# Mutating a helical minibinder against a bacterial RNA-binding protein

The binder covers a largely hydrophobic surface of a bacterial RNA-binding protein, formed by helices near the start of the target's sequence and a neighboring strand. It is a 93-residue minibinder that meets this surface with its helices 1, 3 and 4. All structures are models, and each mutation's effect on binding is calculated rather than measured.

Target sequence: MNFIPAGKTLHDLTFSLAGSKYKELVILAFGWKMLLGELLAERTSLRKLEKNILFVSVKNNIWMQELVLRKSEIIKDVKRKYNIQLKNIIFSLDWANNEK

Starting binder: EMDLFDLLFEFEKRDEEGQEKTLDELMKELKNKSAKPTEIKKLENTLKSARKHYTEELKKAKNEEEKKIIKEEYRNAWFYAFLALLILLEEKQ

Folding the sequences together gives this model.
């Protein structure tokens, strides 16, 4: 990744601290924008990663339809770029989570 | 009980002032708990250096477009710092 000098140091420190417990969370959190591009990343939010299922909230139905059509491609890209094998991605319309 | 993605989502929604305040509060809390003091000191020094460099780059910016680019680059740095702080706080189980 291309970073400002302090950004690279912070990135590297974060990965060092993540260990195995947080590794996939850190990779996905940092890589989501690069994976999807700015347009789709701005209209999505990662909610949780549980048992290799990635939960993603989406701004509206139009963006959800596009993301559902691309689901298998996204899963392949995550494996190819980050070596993370997702079982599934679950898209929901829960953009602003006001529920507990 | 804490969901790290939810905390990251809330952090990203904050404006610059809110993000910087959040980082300050977490750093203060983390220093009181004192897990992994070497890593905490490294994070503190790196964050201080990033904030100083950010201020200097904003002063040198010629127009609002350059300022916008600088702000966007450093938001990633603040995001990395926030996540590192959360991970360190979680290790105090």
């Amino acid at each position: 990744m291309n970073f400002i000098p302090a950004g690279k140091t912070l990135h590297d420190l974060t990965f060092s601290l993540a260990g195995s417990k947080y590794k996939e969370l850190v990779i996905l959190a940092f890589g989501w924008k690069m994976l999807l591009g700015e347009l789709l990343a701005e209209r999505t939010s990662l909610r949780k990663l549980e048992k290799n299922i990635l939960f993603v909230s989406v701004k509206n139905n139009i963006w959800m339809q596009e993301l559902v059509l691309r689901k298998s491609e996204i899963i392949k890209d995550v494996k190819r770029k980050y070596n993370i094998q997702l079982k599934n991605i679950i898209f929901s319309l829960d953009w602003a989570n006001n529920e507990k | 009980e804490m969901d790290l993605f939810d905390l990251l989502f809330e952090f990203e929604k904050r404006d610059e002032e809110g993000q910087e305040k959040t980082l300050d509060e977490l750093m203060k809390e983390l220093k009181n708990k004192s897990a992994k003091p070497t890593e905490i000191k490294k994070l503190e020094n790196t964050l201080k250096s990033a904030r100083k460099h950010y201020t200097e780059e904003l002063k040198k910016a010629k127009n609002e477009e350059e300022k916008k680019i600088i702000k966007e680059e450093y938001r990633n740095a603040w995001f990395y710092a926030f996540l590192a702080l959360l991970i360190l706080l979680e290790e105090k189980q």

Each round mutates the best design so far and is compared with it. Mutations always refer to the binder.

## Round 1: A77→V

A77, in helix 4, grazes target I4, G7 and L10. Valine is predicted to leave stability essentially unchanged and is not kept. It rests against I4 and G7, but binder Y80 loses target F3, which may offset the gain.

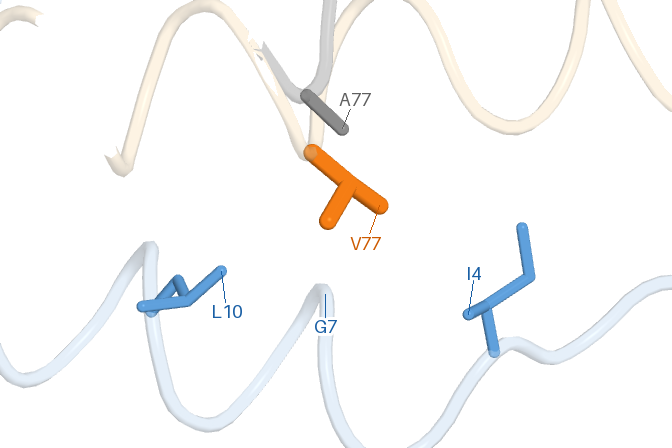
A77→V near target I4, G7 and L10, with the old side chain gray, the new one orange and target residues blue. These views use one predicted model apiece and draw its polar contacts as dashes; a bond that most other predictions lack is treated as absent in the text.

## Round 2: L8→F

L8, in helix 1, lightly touches target L25 and A29. The mutation has no clear effect on predicted stability and is set aside. The ring reaches target A29 and L46, but the binder repositions, and its L4 and F5 lose contacts, suggesting an even trade.

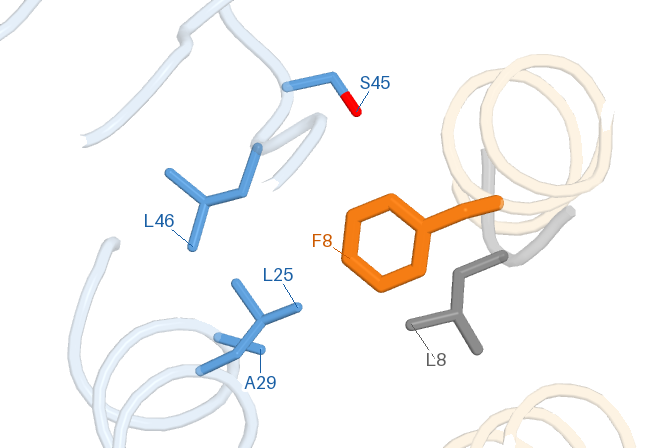
L8→F with target L25, A29, S45 and L46.

## Round 3: L83→M

L83, in helix 4, sits among target T14, L25, V26 and F30. Methionine is predicted to stabilize the complex and is carried forward. Its partners are the same, so contacts alone do not explain the gain. A flexible, unbranched chain may fit this hollow better.

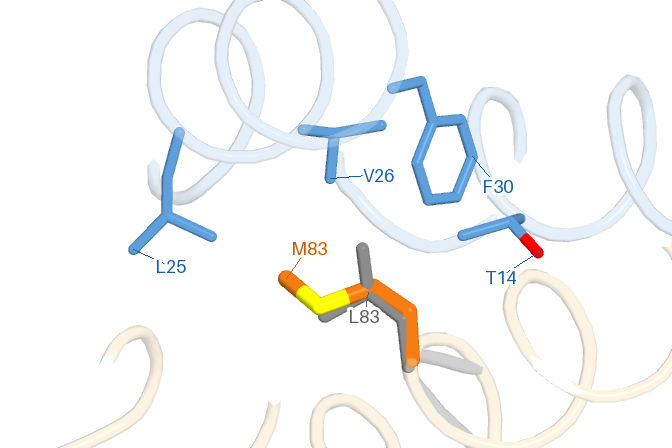
L83→M among target T14, L25, V26 and F30.

## Round 4: L43→V, E73→A, A77→R, I87→V

L43 contacts target L13, E73 contacts I4, A77 grazes I4, G7 and L10, and I87 meets L17, A18 and Y22. Together the mutations are predicted to destabilize the complex sharply and are dropped. No reliable binding arrangement emerges. Shortened hydrophobic side chains and a bulky charge near nonpolar residues are plausible causes, though none is isolated.

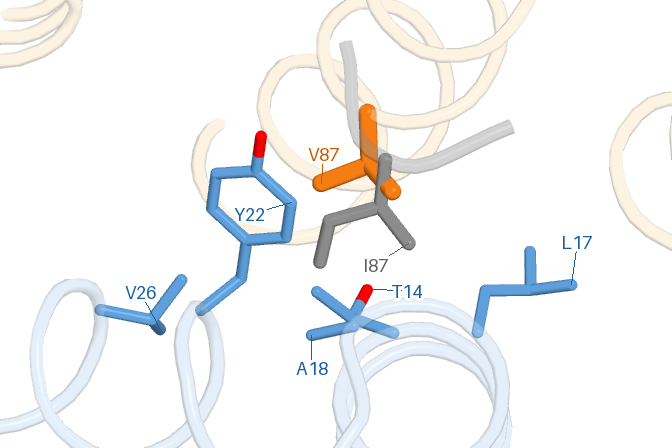
I87→V with target T14, L17, A18, Y22 and V26.

## Round 5: T46→A, S49→E, R75→N, F79→K

T46 lies against target T9 and L10, and F79 against F30, while S49 and R75 have no lasting partner. This set is predicted to stabilize the complex, and all of it is kept.

A46 and K79 retain those contacts, E49 reaches target A6, and N75 stays clear of the interface. Binder H53 and A77 gain target P5 and I4, while E73 and Y80 shed some contacts. The smaller alanine may let helix 3 settle closer, but no single mutation can be credited.

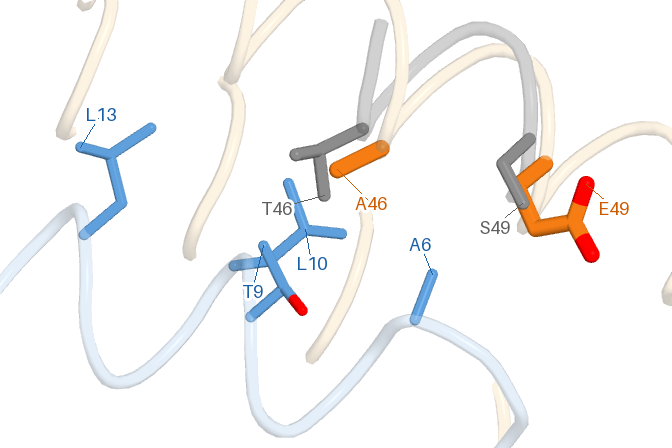
T46→A and S49→E with target A6, T9, L10 and L13.

## Round 6: E10→K

E10, in helix 1, has no consistent target partner. Reversing its charge preserves predicted stability, and the glutamate stays. Lysine only brushes target N98, so charge here probably matters little.

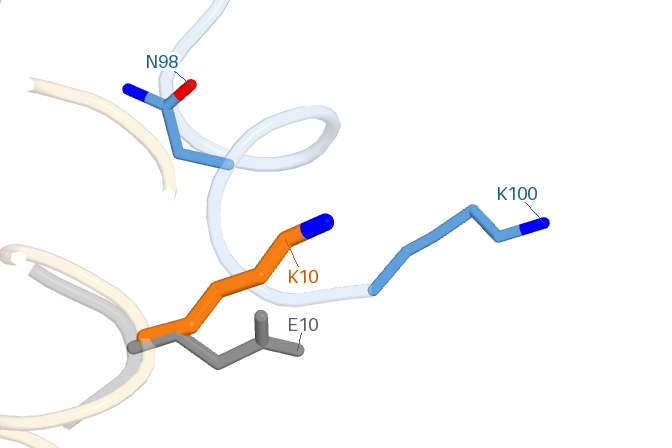
E10→K near target N98 and K100.

## Round 7: E49→I

E49, in helix 3, contacts target A6. Isoleucine is predicted to be about neutral and is not adopted. The A6 contact disappears, as do those of binder H53 and A77, while A81 gains target L10. These peripheral contacts appear dispensable.

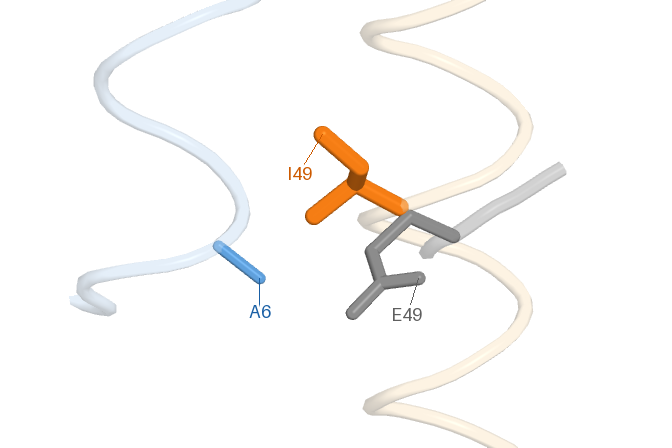
E49→I beside target A6.

## Round 8: E1→T, A46→L, Y74→S, L88→H

E1 lies outside the interface, A46 touches target T9 and L10, Y74 touches I4, and L88 touches L17. Strong destabilization is predicted, so the set is discarded. The new leucine and histidine keep the old partners, but serine loses I4, and binder E39, E49 and A77 also lose contacts. Removing the ring at 74 or crowding position 46 could be responsible.

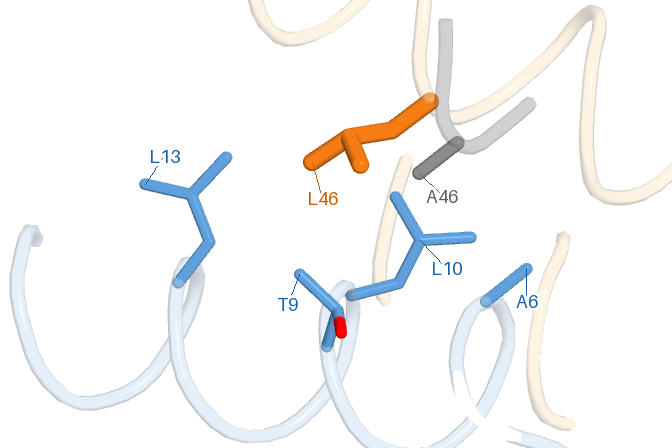
A46→L with target A6, T9, L10 and L13.

## Round 9: K42→R

K42, in helix 3, lies against target L13. Predicted stability holds level, and lysine remains. Arginine makes the same contact, probably because both offer a long aliphatic stem.

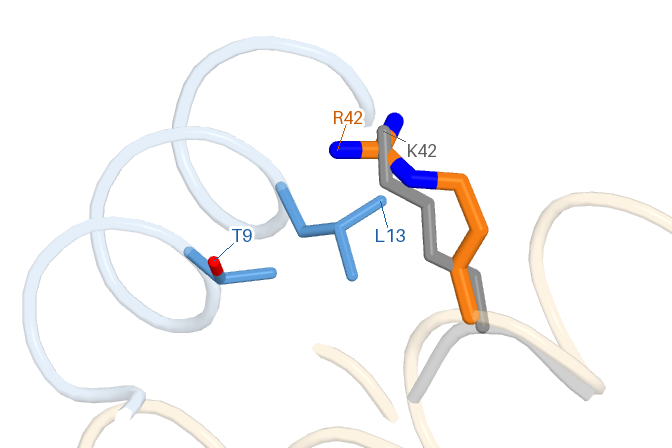
K42→R beside target T9 and L13.

## Round 10: F5→Y, E73→A, Y80→L, L88→Y

F5 spans target L25, A29 and L46 through K48. E73 grazes I4, and L88 meets L17. Y80 contacts L10, H11, T14 and F30, with a backbone hydrogen bond to T14. The combination is predicted to destabilize the complex greatly and is dropped.

Y5 loses A29 and L46. L80 keeps the hydrogen bond but loses packing against T14, and binder K79 and M83 separate from F30. A73 brushes M1, and Y88 retains L17. Disturbing the central aromatic residues is a likely, though unproven, cause.

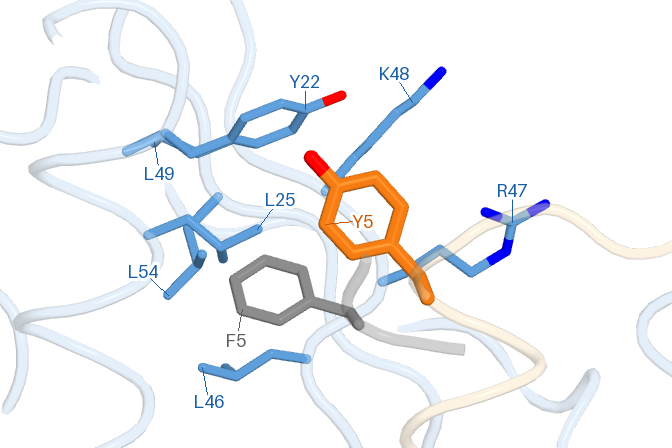
F5→Y with target L25, L46, R47 and K48.

## Round 11: A81→P

A81, within helix 4, lightly touches target L10. Proline is predicted to destabilize the complex severely and is not kept. It contacts L10 more fully, yet binder I87 loses target L17. Proline lacks the amide hydrogen needed for helical hydrogen bonding and probably distorts this helix.

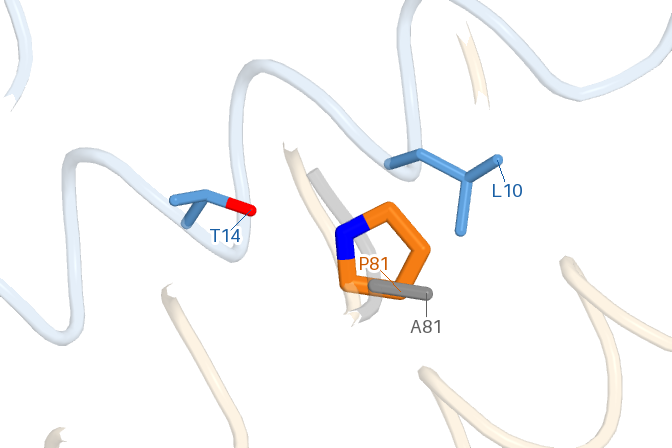
A81→P near target L10 and T14.

## Round 12: F9→L

F9, in helix 1, now rests against target W95. With leucine, predicted stability is much the same, and phenylalanine stays. Leucine merely skims target S45, suggesting that the W95 contact contributes little.

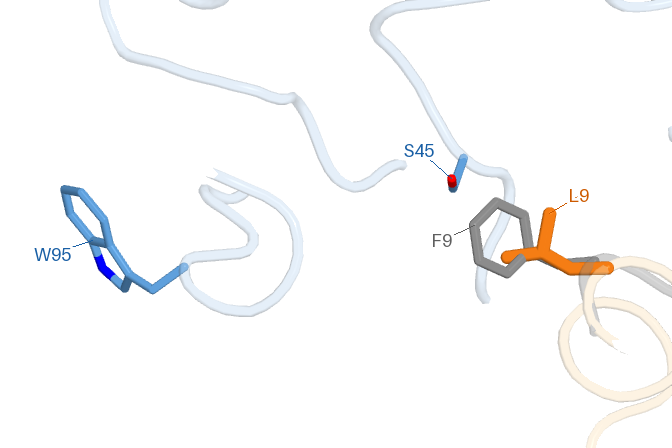
F9→L near target S45 and W95.

## Round 13: L43→Y, A77→F, K79→F, Y80→Q

L43 touches target L13, A77 touches I4, K79 touches F30, and Y80 spans L10, H11, T14 and F30. These mutations are predicted to destabilize the complex markedly, and none is retained.

The binder docks differently. Y43 and F77 gain partners, including L10, but F79 leaves F30, and Q80 keeps only F30, losing the hydrogen bond. Binder L4 and F5 also lose contacts. The new rings may displace helix 4 just as its tyrosine is removed.

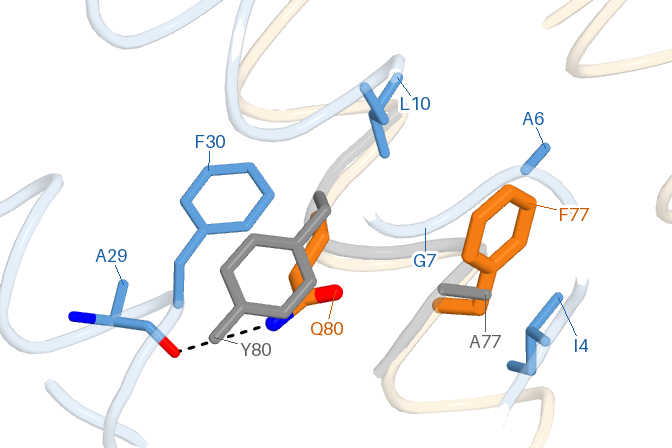
Y80→Q and A77→F with target I4, L10 and F30, the old binder overlaid on the new pose.

## Round 14: L8→F

L8 now grazes only target A29, in a binder carrying the mutations from rounds 3 and 5. Here phenylalanine is predicted to stabilize the complex and is carried forward. It lies against A29 and F30, while binder F5 gains target L54 and F9 gains A29 and L46, although A77 loses I4. Unlike in round 2, the binder stays in place, so the intervening mutations may have made room for the ring.

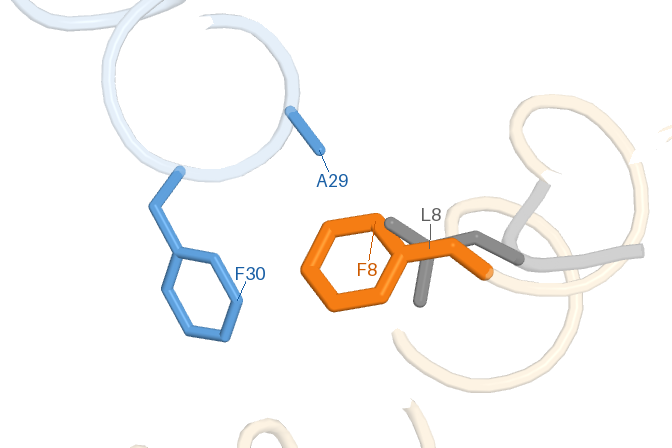
L8→F against target A29 and F30.

## Round 15: F8→A

F8 covers target A29 and F30. A large destabilization is predicted for alanine, so F8 stays. Alanine holds neither partner, binder F9 loses target A29 and L46, and M83 loses T14. New contacts elsewhere, including a hydrogen bond from K79 to the A29 backbone, apparently cannot replace this hydrophobic packing.

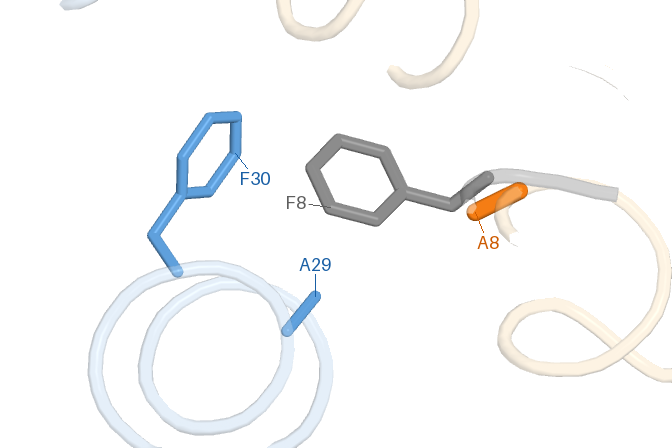
F8→A beside target A29 and F30.

## Round 16: M83→Y

M83 nestles among target T14, L25, V26 and F30. Tyrosine is predicted to destabilize the complex substantially and is discarded. It contacts A29 and F30 but abandons T14, L25 and V26, and binder L4 and F5 lose contacts too. The rigid ring seems too large for a hollow that accepts leucine or methionine.

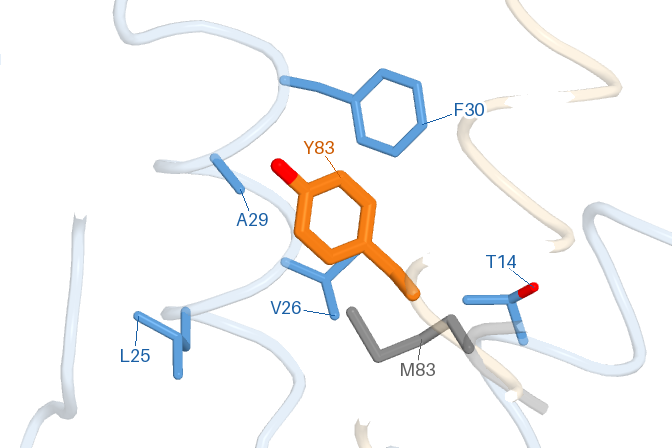
M83→Y with target T14, L25, V26, A29 and F30.

## Round 17: L47→V

L47, in helix 3, just reaches target L10. No appreciable change in stability is predicted, and leucine remains. Valine also skims L10, while binder A46 loses target T9, consistent with a marginal role.

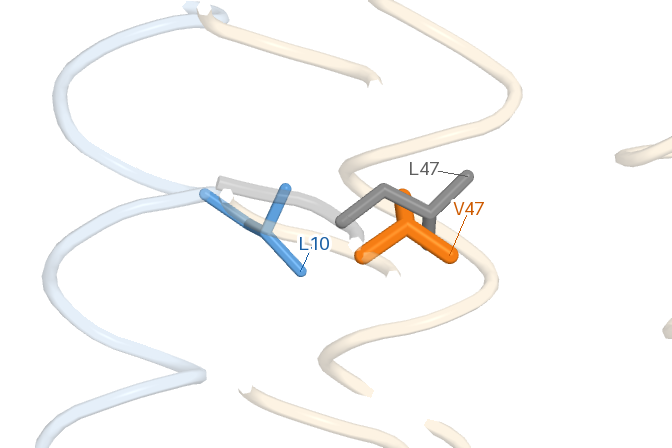
L47→V near target L10.

## Round 18: F9→R, A46→H, K79→R, Y80→V

F9 contacts target A29 and L46, A46 meets T9 and L10, K79 meets F30, and Y80 spans L10, H11, T14 and F30. The set is predicted to destabilize the complex heavily and is dropped. Modelling yields no trustworthy placement of the binder. Losing aromatic packing while enlarging position 46 is a plausible explanation.

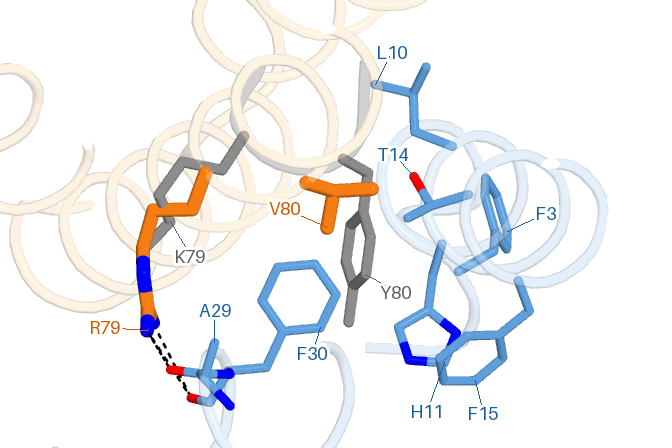
Y80→V and K79→R with target L10, H11, T14 and F30.

## The resulting design

The best design overall comes from round 14 and carries L8→F, T46→A, S49→E, R75→N, F79→K and L83→M. Its complex is predicted to be far more stable than the starting one, and its interface is modelled with confidence.

Final binder: EMDLFDLFFEFEKRDEEGQEKTLDELMKELKNKSAKPTEIKKLENALKEARKHYTEELKKAKNEEEKKIIKEEYNNAWKYAFMALLILLEEKQ

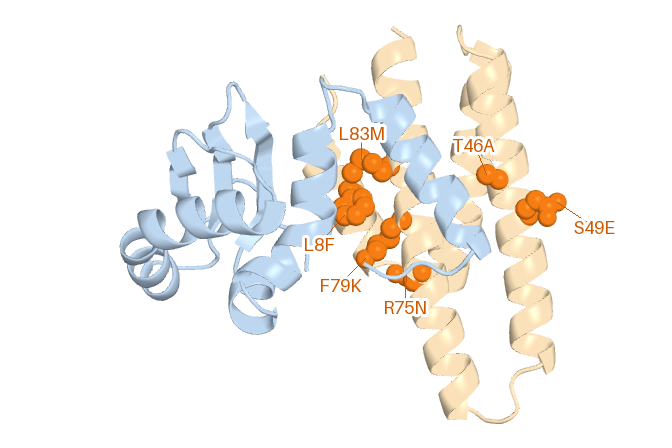
The final complex, with the target pale blue, the binder pale orange and side chains that differ from the start as orange spheres.

## What the predictions favor

The predictions favor close hydrophobic packing around target L25, A29 and F30. The clearest preferences are flexible methionine at binder position 83 and, given the other retained mutations, phenylalanine at 8. Binder F5 extends this patch onto the target strand, beside a salt bridge between binder D6 and target R47.

Along the target's first helix, the favored design places small A46 against T9 and L10, aromatic Y80 against L10, H11 and T14, and aliphatic I87 and L88 against L17. Binder Y74 covers target I4. These positions and F5 were changed only in groups, so their individual requirements are less certain, although every set that replaced Y80 or enlarged A46 fared much worse.

Binder positions 9, 10, 42, 47, 49 and 77 tolerate the single substitutions tried. The predictions argue against proline at 81, tyrosine at 83, alanine at 8, and sets of bulky additions that gain local contacts while displacing the central ones.